The target is a DUF4279 domain-containing protein from Mucilaginibacter.

Target sequence: MSCILRLNGKIFDVDAFVENSGLLPYSIFYKGEDVYKSKPDGRKFESSGCMLQVSKADFDAFNQQVTDAIEYLNTNKEALRHIQTDNGPDYVYLDFGVTFNPTNGLEQNQHIPMELIKAAAERGISINLCMYTPGSDED

Starting minibinder sequence: MDKNKRYTLRELQERFPGAAFITINVMGRPPLVMVFEFKPGDKYMVRIFEADEDGFYLVSEALYDRR

Backbone model:
Amino acid sequence: MSCILRLNGKIFDVDAFVENSGLLPYSIFYKGEDVYKSKPDGRKFESSGCMLQVSKADFDAFNQQVTDAIEYLNTNKEALRHIQTDNGPDYVYLDFGVTFNPTNGLEQNQHIPMELIKAAAERGISINLCMYTPGSDED
Amino acid sequence: MDKNKRYTLRELQERFPGAAFITINVMGRPPLVMVFEFKPGDKYMVRIFEADEDGFYLVSEALYDRR
Repeated sequence: MSCILRLNGKIFDVDAFVENSGLLPYSIFYKGEDVYKSKPDGRKFESSGCMLQVSKADFDAFNQQVTDAIEYLNTNKEALRHIQTDNGPDYVYLDFGVTFNPTNGLEQNQHIPMELIKAAAERGISINLCMYTPGSDED
Repeated sequence: MDKNKRYTLRELQERFPGAAFITINVMGRPPLVMVFEFKPGDKYMVRIFEADEDGFYLVSEALYDRR
């Protein structure tokens, strides 16, 4: 499931962002909470943030992820203006999950169109390509 | 741009306001950051930065008319 818009910040008021933007994150986390609820002695979140599902495409469908991201940025332009407010996030990025499996040991090309690049930049959103190899499947 | 200087990501963002930032992450490798600075006339400057222990440093830059 990719693409995901991720927001986090050490002073990020995530509840205010959700309320003001009207966006519906599928996940919200708060600084100081347990990273794993089953492990109260474990790591704590060092920032607050949220995750928004931008595309339901698979890691093999990068072009569909891009199409969905462009539509998302355009549709939610006004809601996303709330990123650049006091107590806003430190980091905001579109996270594209991509299967990296270059056939015959040759290159694998991923095209990021200028339309996406400009739309993200206008909103203070960066772009991340997270590349996964199939041989590291955990199950 | 000084090829020996190291930058934090925040310093790059301040130096290139309004630029597009693209980060590429492959497991087991340091991140690579591409900075797209938009220029008049449908041109853009693409800079590629790699990371070491001291921060991001410039490894490539080129001016493009379109992609």

Every structure and outcome here reflects how a prediction model saw the interface, and none was measured in a laboratory.

With the starting design as reference, the predicted affinity of the binder increased following Val26Met. In a binder loop just beyond the first strand, valine had rested against the target's Met131. Methionine kept that contact and also reached the target's Phe100. Its longer, flexible side chain probably covered nonpolar surface that the short, branched valine had left open, and thioethers sit well beside aromatic rings. This variant became the running best.

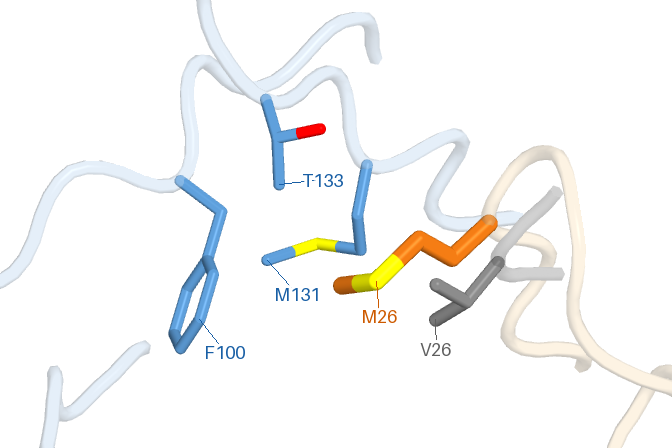
Val26Met beside the target's Phe100, Met131 and Thr133, with the old side chain in gray, the new one in orange and target residues in blue. These views use one predicted model apiece and draw its polar contacts as dashes; the text counts only contacts that most of the models share.

Ala19Leu gave a much worse predicted binder. The alanine, in the loop leading into the binder's first strand, had only grazed the target's Ala121, and with leucine the model could no longer place the binder reliably. So faint a contact did little to explain the loss, though the loop may have lacked room for a larger side chain. Ala19 was retained.

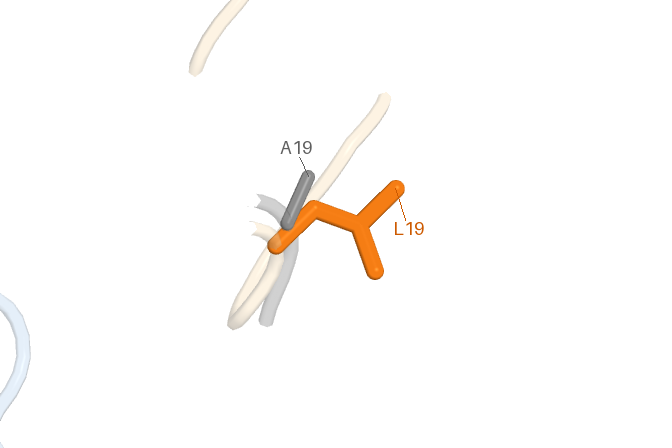
Ala19Leu in close-up, with no target residue near enough to be drawn.

Introducing Arg10Lys and Met26Asp together led to far looser predicted binding. Arg10, in the binder's first helix, had formed a salt bridge with the target's Asp90 and a hydrogen bond to its backbone, while Met26 had lain against the target's Phe100 and Met131. The variant had no dependable docked structure. Lysine preserved the charge but lacked arginine's broad hydrogen-bonding group, and aspartate brought a carboxylate, costly to strip of water, to a nonpolar patch. Either could have done harm, and neither change was kept.

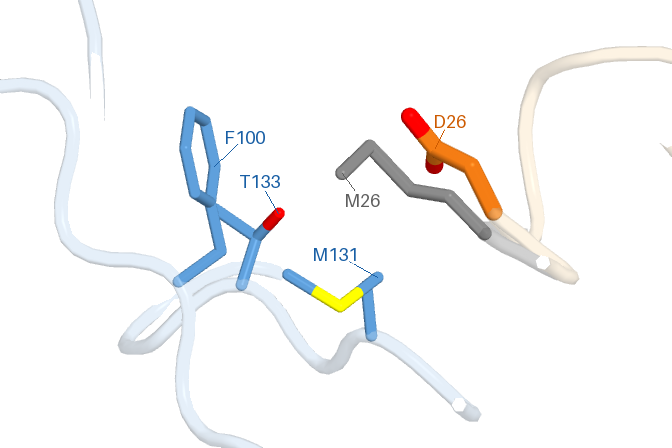
Met26Asp, shown with the target's Phe100, Met131 and Thr133.

When Gln13Met was modeled, the complex with the target was stabilized. Glutamine, in the binder's first helix, had made only glancing contact with the target's Asp90 and Tyr91, whereas methionine settled against Tyr91. The two side chains are similar in length, so the gain plausibly came from offering the aromatic ring a nonpolar partner in place of an amide. Met13 joined Met26 in the running best.

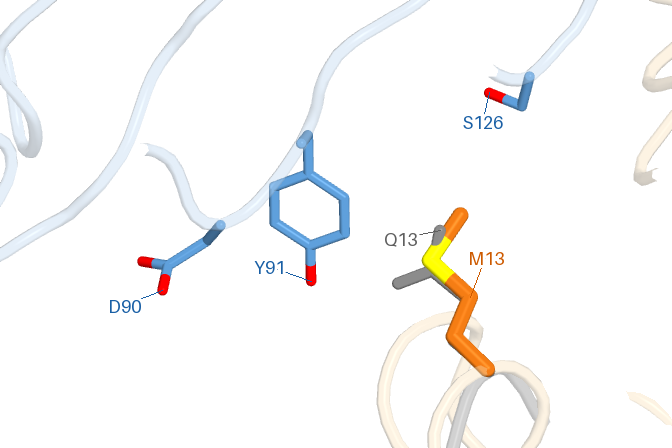
Gln13Met, shown with the target's Asp90, Tyr91 and Ser126.

The model suggested that Ile22Asn combined with Ile24Trp severely hindered recognition of the target. Both positions lay on the same face of the binder's first strand, where Ile22 had nestled among the target's Ile112, Ile117 and Ile127, and Ile24 had leaned on its Leu129. After the changes, the binder's placement became uncertain. Asparagine would have put a polar amide into a hydrocarbon cluster, and tryptophan may have been too large for the space beside it. Their effects could not be separated, and both isoleucines stayed.

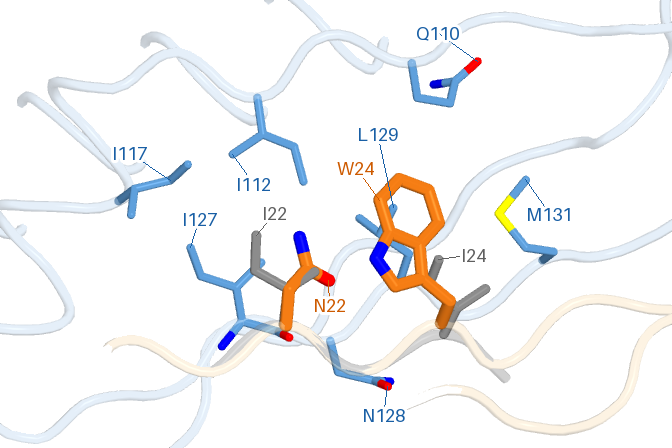
Ile22Asn and Ile24Trp laid onto the earlier design's pose, with the target's Gln110, Ile112, Ile117, Ile127, Asn128, Leu129 and Met131.

The expected effect of Asn25Phe on affinity was strongly detrimental. At the end of the binder's first strand, Asn25 had paired its backbone with the target's Leu129 and Met131 and had also hydrogen-bonded to the target's Asn128. No trustworthy complex emerged with phenylalanine. The ring could not replace the amide as a hydrogen-bonding partner, and its bulk may also have disturbed the pairing of the strands. The change was discarded.

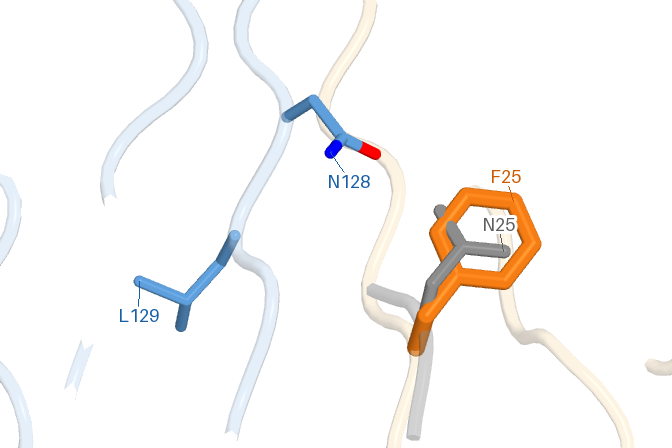
Asn25Phe, shown with the target's Asn128 and Leu129.

Relative to the running best, predicted affinity decreased following Arg10Gly. The binder's arginine had lain along the target's Asp90 and Tyr91 and formed a salt bridge with Asp90. Glycine left only a trace of contact with Tyr91. Loss of the charge pair and of the long side chain was a likely cause, and glycine also tends to weaken helices. The binder still docked, which suggested that the salt bridge helped without being indispensable. Arg10 remained in place.

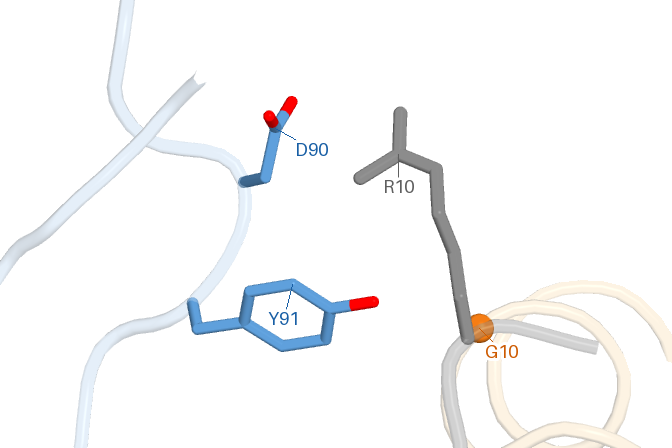
Arg10Gly, shown with the target's Asp90 and Tyr91.

Ala19Gly brought essentially no change in predicted binding. Like alanine, glycine in this binder loop merely brushed the target's Ala121. The methyl group therefore seemed to contribute little, and the contrast with leucine suggested that the position tolerated a loss of volume better than a gain. With no advantage to the variant, the running best kept its alanine.

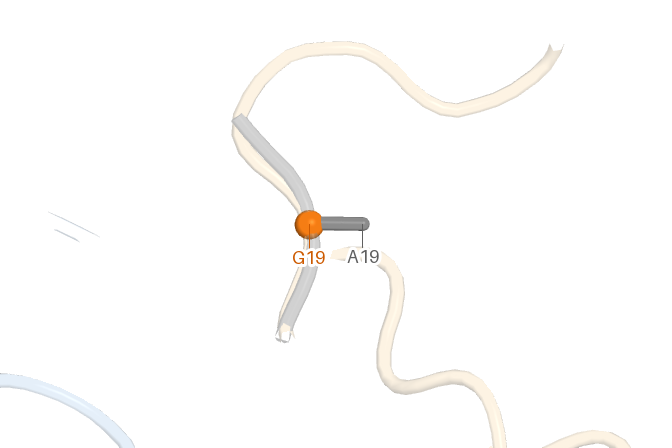
Ala19Gly in close-up, where no target residue lies within drawing range.

With Thr23Tyr introduced, predicted binding became much looser. In the middle of the binder's first strand, Thr23 had made backbone hydrogen bonds to the target's Ile127 and Leu129, along with a hydrogen bond to its Asn128. The model found no convincing arrangement for the tyrosine variant. Although both residues carry a hydroxyl, tyrosine holds it much farther from the backbone, on a bulky ring. Threonine probably suited the site by being compact, polar and favorable to strand structure, and it was retained.

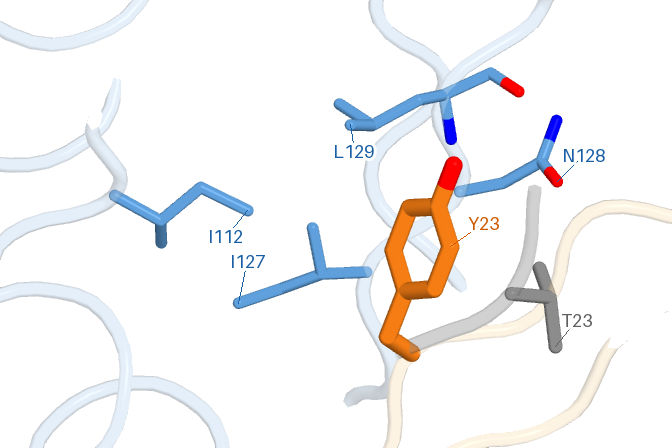
Thr23Tyr superimposed on the earlier design's pose, with the target's Ile112, Ile127, Asn128 and Leu129.

When Phe21Gly was modeled, the complex was greatly destabilized. Phe21, near the start of the binder's first strand, had engaged the target through backbone hydrogen bonding with Ile127, and with glycine the docking was no longer reliable. Glycine can in principle make the same backbone bonds, so the explanation may have lain within the binder: removing the ring could have loosened the strand or its support from the rest of the fold. The change was not carried forward.

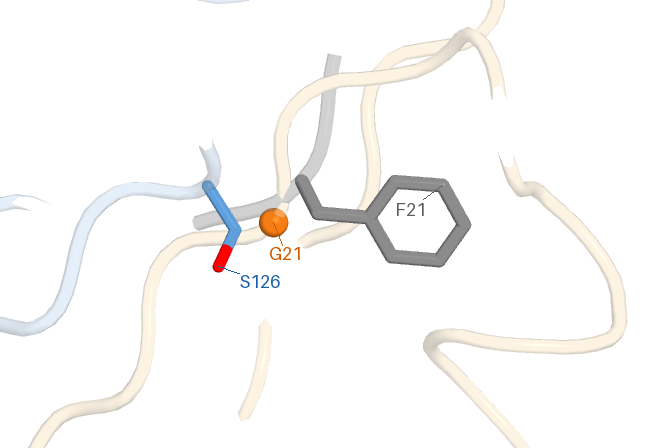
Phe21Gly, shown with the target's Ser126.

The model suggested that Met13Lys hindered recognition of the target. Methionine in the binder's helix had sat against the target's Tyr91, but lysine only skimmed Tyr91 and Ser126. Elsewhere, the hydrogen bond from the binder's Thr23 to the target's Asn128 disappeared. Lysine can interact favorably with aromatic rings, yet here its charged tip may have preferred water. Together with the earlier glutamine, this pointed to a preference for a nonpolar side chain, and Met13 stayed.

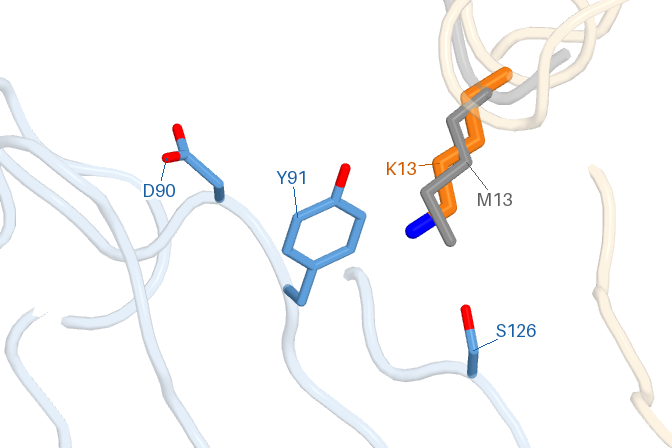
Met13Lys, shown with the target's Asp90, Tyr91 and Ser126.

The expected effect on affinity of Met27Lys together with Glu50Lys was beneficial. Position 27, in a binder loop, was only in marginal contact with the target's Met131 before and after, and position 50, in the binder's third strand, had no persistent contact with the target in either form. Direct contacts thus did not explain the gain. Both changes made the binder more positive, which may have suited a target whose sequence has more acidic than basic residues, but neither could be credited alone. Both entered the running best.

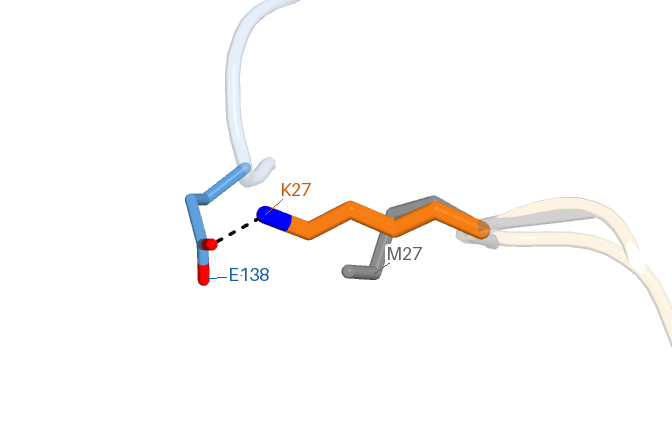
Met27Lys, shown with the target's Glu138.

Against this new running best, predicted affinity fell sharply following Phe21Trp. Tryptophan preserved the binder strand's backbone pairing with the target's Ile127 and even added contact with the target's Ser126, so the contacts alone did not account for the drop. Since both glycine and tryptophan had fared badly, phenylalanine may have been close to the size and shape needed to support this strand. An added contact was no guarantee of a better design, and Phe21 was kept.

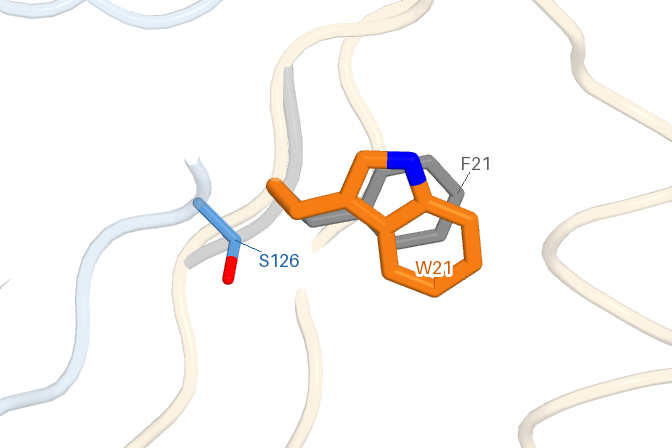
Phe21Trp, shown with the target's Ser126.

Ala20Leu with Asn25Arg produced a far worse predicted binder. The changes fell at opposite ends of the binder's first strand. Ala20 had lightly touched the target's Ile117 and Ala121, while Asn25 had hydrogen-bonded to the target's Asn128 and paired with the backbone of Leu129 and Met131. The variant could not be docked with any certainty. Leucine may have crowded the target's helix, and arginine, though polar, may have been too long to reproduce asparagine's bond. That reading agreed with the result for Asn25Phe, but the blame could not be apportioned, and both changes were dropped.

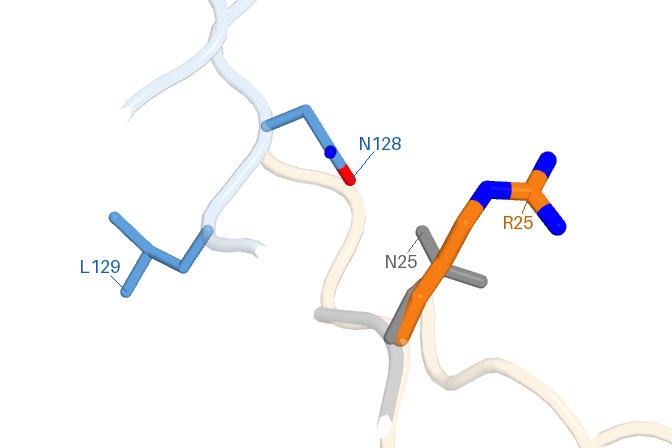
Asn25Arg laid onto the earlier design's pose, with the target's Asn128 and Leu129.

Introducing Met26Ala and Tyr44Phe loosened the predicted binding. In the binder's loop, alanine lost methionine's contact with the target's Phe100 and scarcely reached Met131. In the binder's third strand, phenylalanine lay against the target's Met114 just as tyrosine had. The shortened side chain at position 26 was the likelier cause, in keeping with methionine's earlier advantage over valine, although a role for the missing tyrosine hydroxyl could not be excluded. The running best was unchanged.

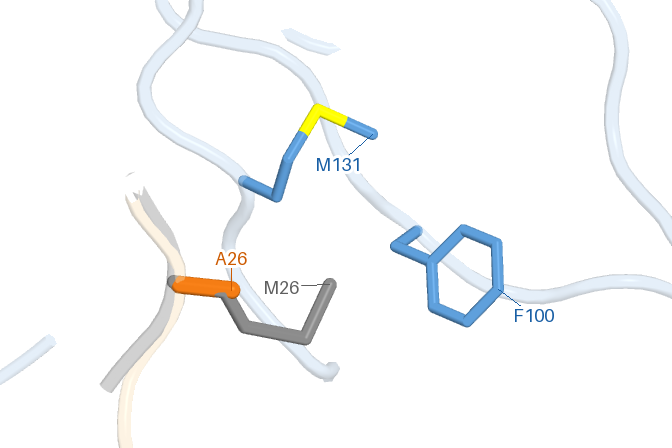
Met26Ala, shown with the target's Phe100 and Met131.

When Ala19Val was modeled, the complex was severely destabilized. Alanine's faint contact with the target's Ala121 gave way to a binder with no well-defined position. Valine and leucine had now both been damaging where glycine was tolerated. The simplest inference was that this binder loop needed a very small residue, perhaps for its own conformation more than for any contact with the target. Ala19 was retained.

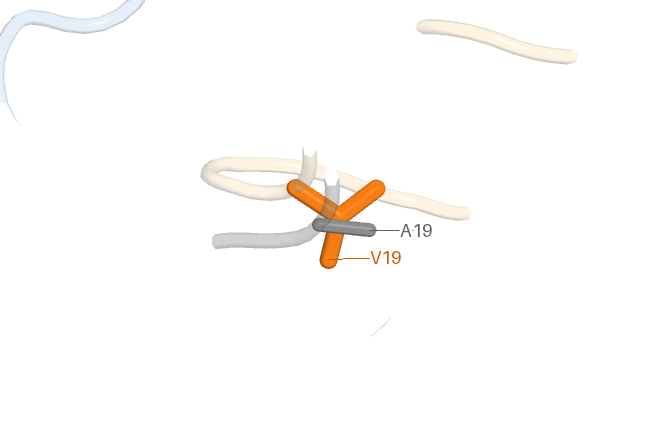
Ala19Val in close-up, with no target residue close enough to appear.

The best design overall carried Gln13Met, Val26Met, Met27Lys and Glu50Lys. It was predicted to bind far better than the starting design, and its interface was modeled with confidence.

Final minibinder sequence: MDKNKRYTLRELMERFPGAAFITINMKGRPPLVMVFEFKPGDKYMVRIFKADEDGFYLVSEALYDRR

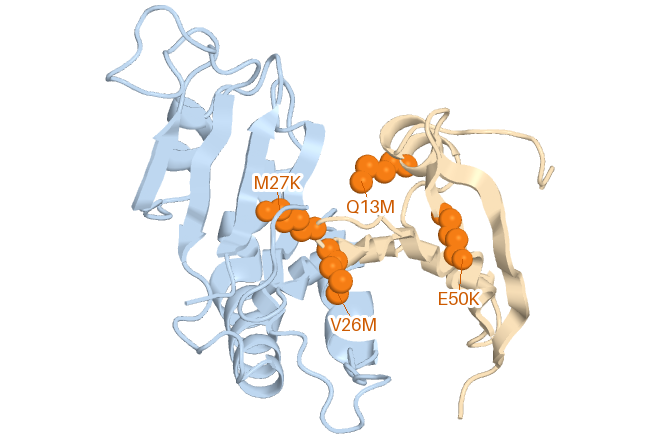
The whole final complex, with the target in pale blue, the binder in pale orange and the side chains that differ from the start as orange spheres.

The predictions favored a binder that laid a strand alongside the target's Ile127 to Met131, pairing backbones through binder residues Phe21, Thr23 and Asn25. Phenylalanine was preferred at position 21, and compact polar side chains at 23 and 25, where they could hydrogen-bond to the target's Asn128. On the strand's other face, the favored design kept aliphatic residues, with Ile22 among the target's Ile112, Ile117 and Ile127, and Ile24 against Leu129. The binder's aromatic Phe36, Phe38 and Tyr44 covered the target's helix at Met114, Ile117, Lys118 and Ala121, although none of them was varied alone.

Around this core, the predictions favored long, flexible, nonpolar side chains: the binder's Met26 against the target's Phe100 and Met131, and Met13, with Leu9 beside it, against the target's Tyr91. Arginine was preferred to glycine at binder position 10, although its salt bridge to the target's Asp90 was not among the final model's contacts. Lysines at 27 and 50 were favored as a pair, for uncertain reasons. The things to avoid, by these predictions, were side chains larger than alanine at position 19, bulky replacements along the pairing strand, removal of the ring at 21, and polar or shortened side chains facing the target's nonpolar patches.